The target is an H15 domain-containing protein from the Japanese beetle, Popillia japonica. The site is mostly helical, with nonpolar side chains beside both basic and acidic ones. All structures and binding effects described here come from computation, and none has been measured.

Target sequence: MAPPNKQSLRTAKLALAAITELRDDGQPATTDTISRHIQEEFDVSDKEVAKYLSKALEKGVAFGAIKQMNGRYYLGSVVDGIREHRRRRHSKKGRRRRRRRRSRH

Starting binder, a 65-residue minibinder: SLEEELEARGRRLRQAIAEAPDFFEPEEGESEEAFEERRAEFEYYLREYQRWSREKRALRRARRA

Co-folded model of the target and the binder:
């Protein structure tokens, strides 16, 4: 049985995309506008969005990927948060000795 | 045309985001390396979508002038 979180996390991905586009279009990102955007652009049913979107936004806020203020949603530090979880795989590149020469740039 | 290329890129990016694994928390039994790779994949497509969205807005503003 799939955990209940899985559909909410899937919906959170789509919400991030919707918030991005709504911001750049100059439209407020509310639960309603995010829902319509997901339905239209990702071909997700109204019932699926209605069931999972509130939890998706809550999790996005808790994780720091989404910021909520005054009934509107904004992108949080998604990129920075993702980067902070990144670990160097020096043992993989490892390749000992390897090389970790920073000449990639 | 530029508009057609932009719209096609947008459709590809939306599909990639919908199909990408999520990145919010590791799954039970998942190694840190597997989780990081999953997260990096979604991060890549989200960054590309943000870039696309800004390009789309710039094109719309230029056309509505």
């Amino acid at each position: 049985m799939a955990p209940p979180n899985k559909q909410s996390l899937r919906t959170a991905k789509l919400a991030l995309a919707a918030i991005t586009e709504l911001r750049d279009d100059g439209q407020p990102a509310t639960t309603d506008t995010i829902s319509r955007h997901i339905q239209e652009e990702f071909d997700v049913s109204d019932k699926e969005v209605a069931k999972y979107l509130s939890k998706a936004l809550e999790k996005g806020v808790a994780f720091g990927a989404i910021k909520q203020m005054n009934g509107r949603y904004y992108l949080g530090s998604v990129v920075d948060g993702i980067r902070e979880h990144r670990r160097r795989r020096h043992s993989k590149k490892g390749r000992r000795r390897r090389r970790r020469r920073r000449s990639r740039h | 045309s530029l508009e057609e290329e932009l719209e096609a890129r947008g459709r590809r990016l939306r599909q990639a985001i919908a199909e990408a694994p999520d990145f919010f928390e590791p799954e039970e039994g998942e190694s840190e390396e597997a989780f990081e790779e999953r997260r990096a994949e979604f991060e890549y497509y989200l960054r590309e979508y943000q870039r696309w969205s800004r390009e789309k807005r710039a094109l719309r503003r230029a056309r509505r002038a």

The binder presents two helices and their connecting loop. Its first helix meets target K13, E41 and F42, and its loop lies against target L9, A12 and F63. Its second helix runs past target L16 and T20 toward E21, D24 and D25.

The first variant is F35->W, in the binder's second helix, where the phenylalanine has no steady target contact. Predicted affinity is essentially unchanged, and the starting design stays. The tryptophan finds no steady partner either.

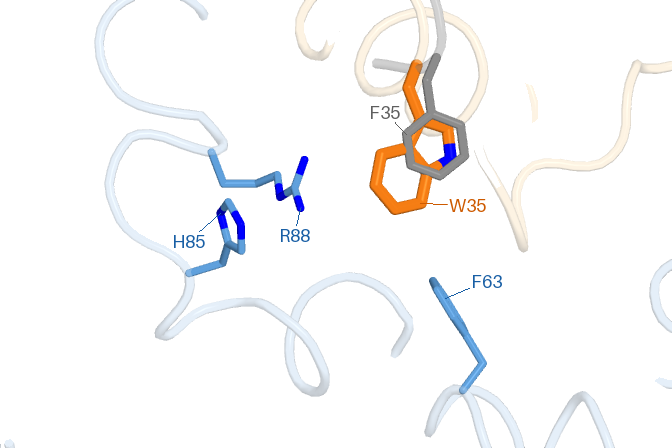
F35->W is shown near target F63, H85 and R88, with the old side chain gray, the new one orange and target residues blue. Only one of the repeated predictions is pictured each time, with dashes for its possible hydrogen bonds; a bond that most other predictions lack is treated as absent in the text.

Next come A20->Q, E25->L and L46->I. Binder A20 makes a backbone hydrogen bond to target K13, E25 grazes target N5 and L9, and L46 rests against target L16 and V78. The combination is computed to be strongly unfavorable and is dropped. No reliable pose emerges, so the responsible substitution cannot be identified.

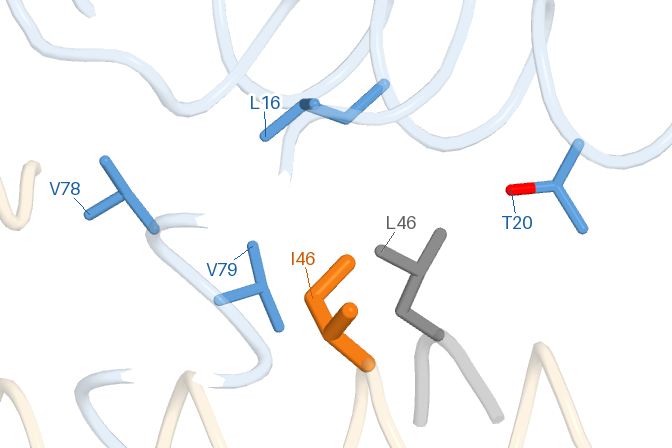
L46->I is shown with target L16, T20, V78 and V79.

Another variant combines F35->W, E43->D and Q50->E. Binder F35 has no steady partner, E43 brushes target V79, R83 and R86, and Q50 lies against target T20. Predicted affinity increases, and this becomes the best design so far. D43 settles against target V78 and V79, W35 grazes target F63 and I82, and E50 adds a salt bridge to target R23 despite the nearby acidic D24. Since W35 alone made no difference, the shorter acid at 43 or the new charge pair plausibly contributes.

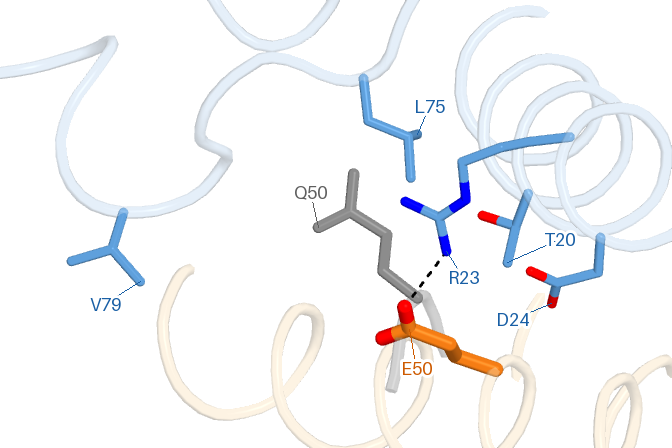
Q50->E is shown with target T20, R23, D24, L75 and V79.

On that background come R14->Y, E50->Y and R54->H. Binder R14 forms a salt bridge and a backbone hydrogen bond with target E41 and touches target F42. E50 pairs with target R23, while R54 pairs with target D24 but sits near R23. This is a far poorer predicted binder and is set aside. It has no dependable pose, perhaps because so much charge pairing disappears at once.

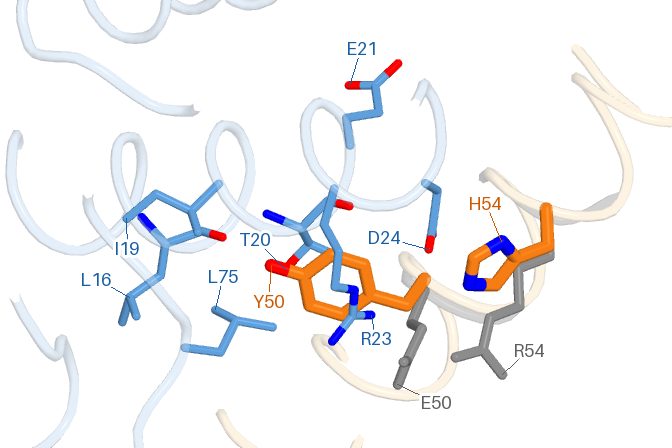
E50->Y and R54->H are overlaid on the earlier pose, near target L16, T20, R23 and D24.

R14->E, E37->I and Y44->F follow. Of the old residues, only R14 steadily engages the target, at E41 and F42. Predicted affinity decreases sharply, and the variant is discarded. No convincing pose remains. Charge reversal is the likeliest cause, since it would put an acid beside target E41.

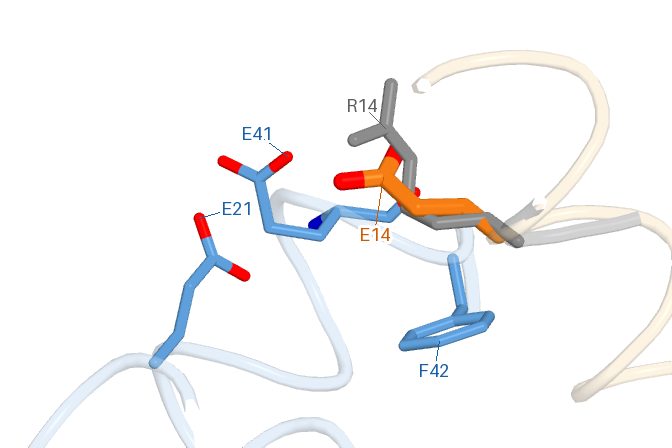
R14->E is overlaid on the earlier pose, with target E21, E41 and F42.

The next variant carries W35->L, R39->M and R57->E. Binder W35 lightly touches target F63 and I82, R39 leans on F63, and R57 hydrogen-bonds to the backbone of target D24. The set is computed to be unfavorable and is not kept. The pose shifts, L35 has no steady contact and M39 meets target I82. E57 loses the hydrogen bond and approaches target D25, where repulsion may add to the cost.

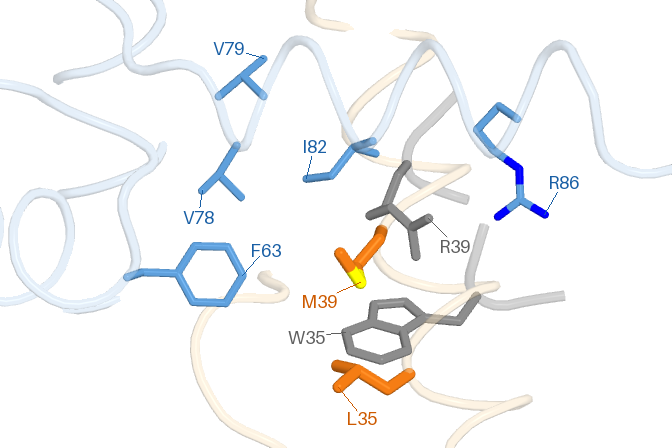
R39->M and W35->L are shown with target F63, V78, V79, I82 and R86.

E19->Q and L46->F are then tried with R57->E. Binder E19 skims target K13, L46 contacts target L16, and R57 bonds to the target D24 backbone. The result is a poorer predicted binder, so it is left behind. In a shifted pose, Q19 still skims K13, and F46 reaches target L75 and V79 as well as L16. E57 again lies near target D25, making it a shared suspect in both variants that contain it.

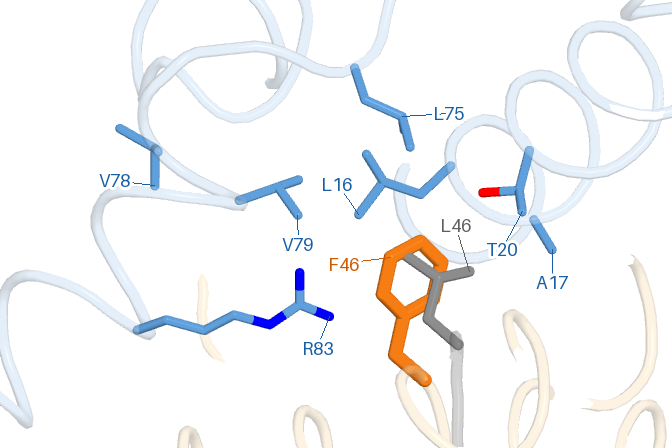
L46->F is shown with target L16, T20, L75, V78 and V79.

F24->G, E41->Y and F42->Y are introduced together. Binder F24 rests on target L9, A12 and F63, binder E41 has no steady partner, and binder F42 contacts target K13, L16 and V78. Predicted affinity decreases greatly, and none is retained. There is no trustworthy pose. Glycine removes a nonpolar anchor and loosens the loop, which could account for the loss.

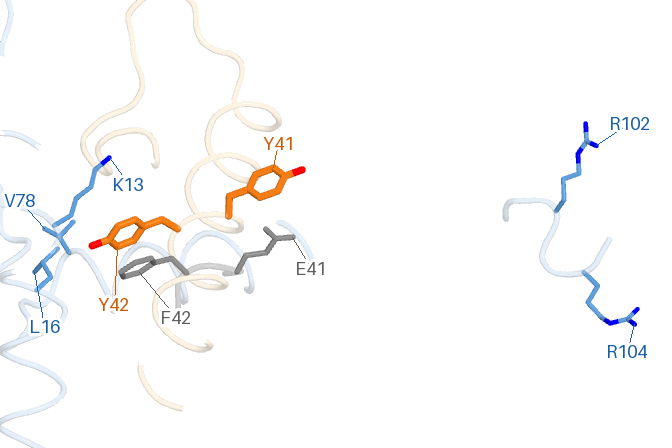
Binder F42->Y and E41->Y are shown with target K13, L16, V78, R102 and R104.

R54->Q alone replaces an arginine that pairs with target D24 but lies close to target R23. Predicted binding holds about level, and R54 stays. Glutamine only brushes those residues, so the lost attraction and relieved repulsion may roughly cancel.

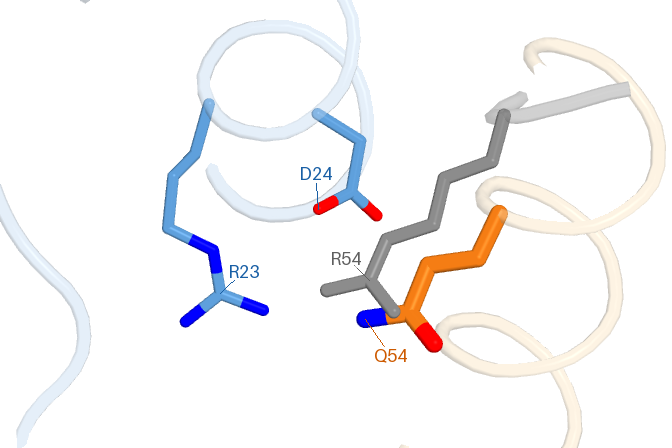
R54->Q is shown with target R23 and D24.

F24->L alters the loop residue that sits on target L9, A12 and F63. It is computed to be favorable and joins the best design so far. Leucine keeps L9 and F63 and reaches target K59 and G60, while binder D22 gains a salt bridge to target K13 and binder E25 settles on L9. A smaller side chain that is still nonpolar appears to let the loop seat better.

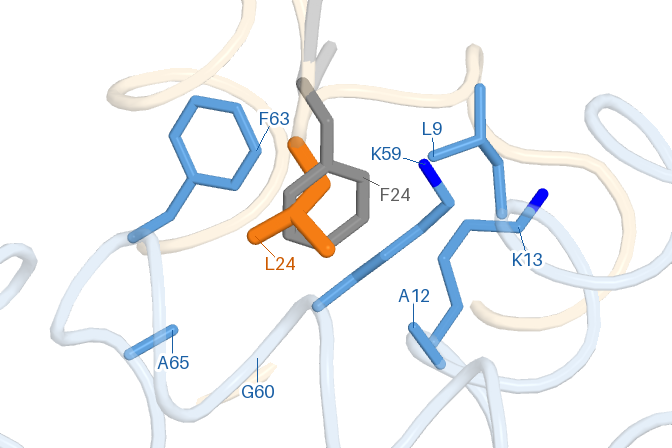
F24->L is shown with target L9, A12, K59, G60 and F63.

The following variant has R14->W, F23->Q and E36->Y. Binder R14 pairs with target E41, F23 lies against target K13 and L16, and E36 just reaches target I82. It is a much poorer predicted binder and is rejected. No reliable pose is found, and losing either the salt bridge or the loop's aromatic packing could be responsible.

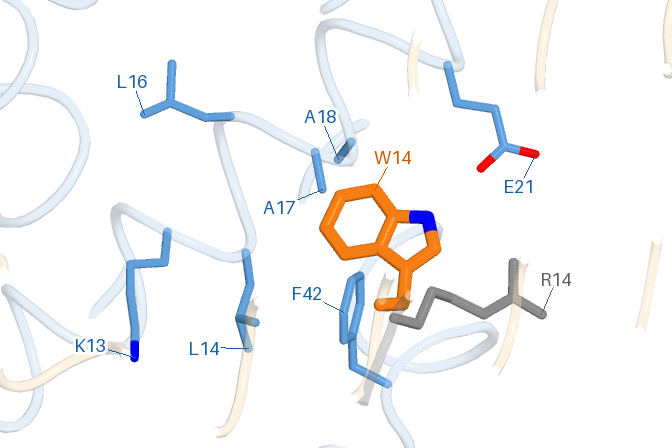
R14->W is overlaid on the earlier pose, near target K13, A17, E21 and F42.

Next are L24->W, E25->L and R47->Q. Binder L24 contacts target L9, K59, G60 and F63, E25 forms a salt bridge with K59, and R47 sits near the like-charged target R83. Predicted affinity decreases steeply, and the variant is not adopted. W24 spreads onto target A12, L16 and A65, but the pose moves and binder F23 leaves L16. L25 touches target F63 without the salt bridge, and Q47 has no steady partner. Crowding of the loop or the lost charge pair may outweigh the wider contact.

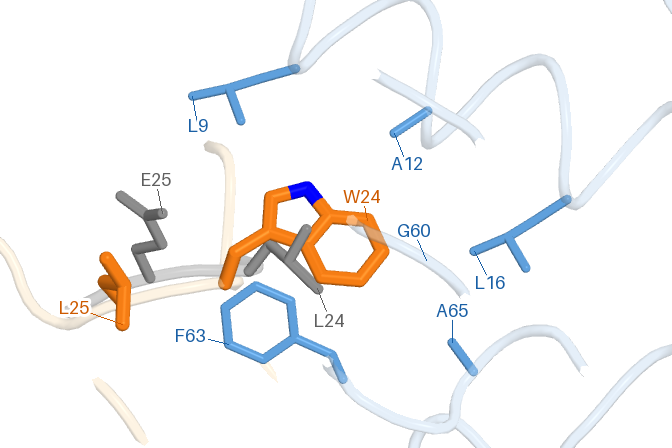
L24->W and E25->L are shown near target L9, A12, L16 and F63, with the old binder laid onto the new pose.

R14->E, L24->G and P26->E come together. Binder R14 pairs with target E41, L24 covers target L9 and F63, and P26 has no steady contact. The variant is computed to be highly unfavorable and is abandoned. It yields no dependable pose, echoing the earlier variants with glutamate at 14 or glycine at 24, though neither is tested alone.

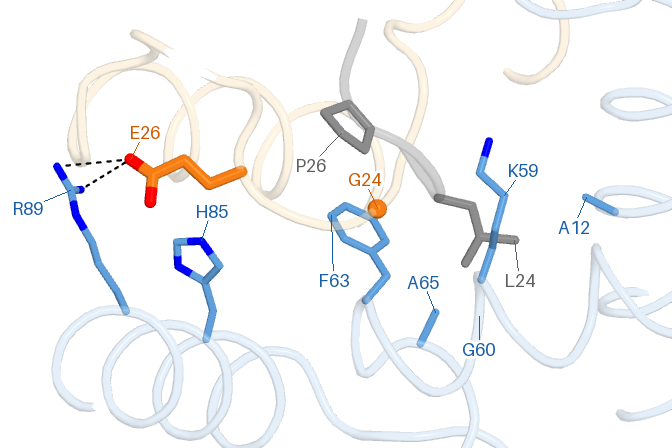
L24->G and P26->E are shown near target A12, K59, G60, F63 and A65.

R39->I, F42->Y and L46->Q all fall in the second helix. Binder R39 touches target I82, F42 contacts target K13 and L16, and L46 also meets L16. This is a better predicted binder, and all three carry forward. I39 nestles against target F63, V78 and I82, Y42 keeps K13, and Q46 hydrogen-bonds to target T20 while touching L16 and V78. A branched hydrocarbon on the nonpolar patch and an amide beside the threonine hydroxyl both make chemical sense, but their contributions are not separated. Y42 is evidently tolerated here, which points toward its companions in the earlier loss.

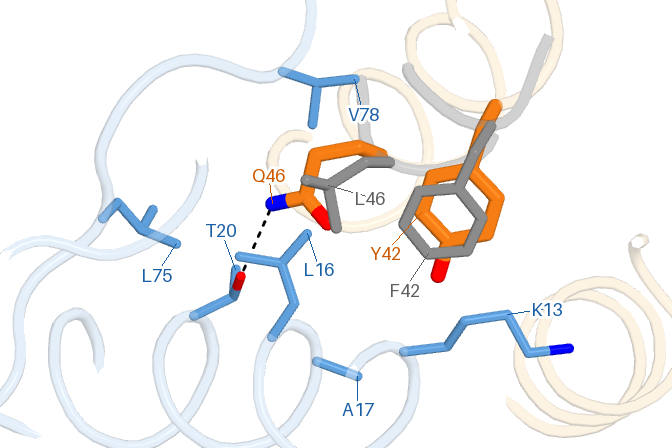
L46->Q and F42->Y are shown with target K13, L16, T20, L75 and V78.

E50->D shortens a residue that now rests on target T20 and L75. Predicted affinity barely moves, so E50 remains. Aspartate trades that packing for a salt bridge with target R23, apparently an even exchange.

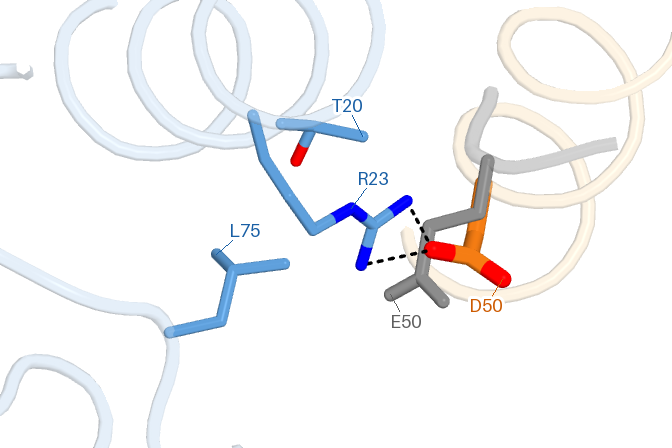
E50->D is shown with target T20, R23 and L75.

D43->Y replaces the small acid lying against target V78 and V79. Predicted affinity decreases substantially, and D43 stays. Tyrosine contacts target V78 and I82, but binder F23 and I39 both lose V78, and binder E32 loses its hydrogen bond to target H85. The bulky ring probably displaces its neighbors.

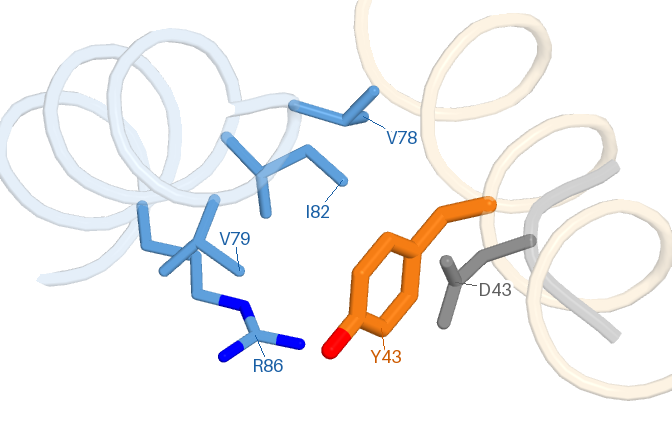
D43->Y is shown with target V78, V79, I82 and R86.

The best design overall carries F24->L, F35->W, R39->I, F42->Y, E43->D, L46->Q and Q50->E. It is a far better predicted binder than the start, with a confidently modelled interface.

Final sequence: SLEEELEARGRRLRQAIAEAPDFLEPEEGESEEAWEERIAEYDYYQREYERWSREKRALRRARRA

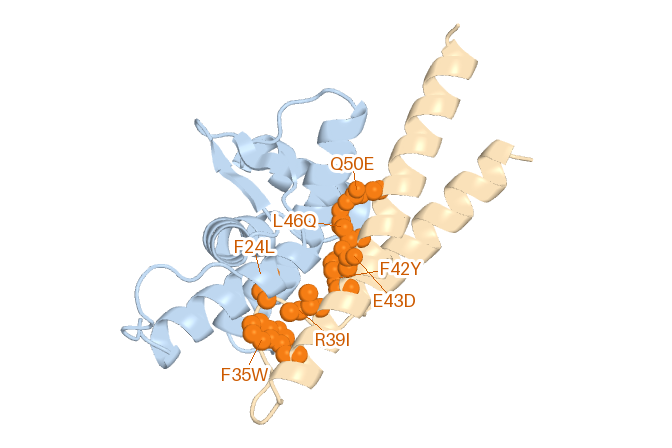
The final complex is shown with the target pale blue, the binder pale orange and side chains that differ from the start as orange spheres.

For this target, the predictions favor well-fitted nonpolar contacts bordered by complementary charges. The clearest evidence supports leucine at binder position 24, against target L9 and F63, and a small residue such as aspartate at 43, against target V78 and V79. As a group, I39 on the target's F63, V78 and I82 patch, Y42 on K13 and Q46 beside T20 are favored, and binder F23 shares that nonpolar patch.

Around this core, the models favor keeping binder R14 near target E41, R57 near target D24 and D25, and E25 near target K59, although these are only ever changed alongside other positions. Position 50 accepts either acid, and 54 accepts arginine or glutamine. The predictions argue against tyrosine at 43 and, less directly, against glycine or tryptophan at 24 and acids at 14 or 57, where they would face the target's own acids.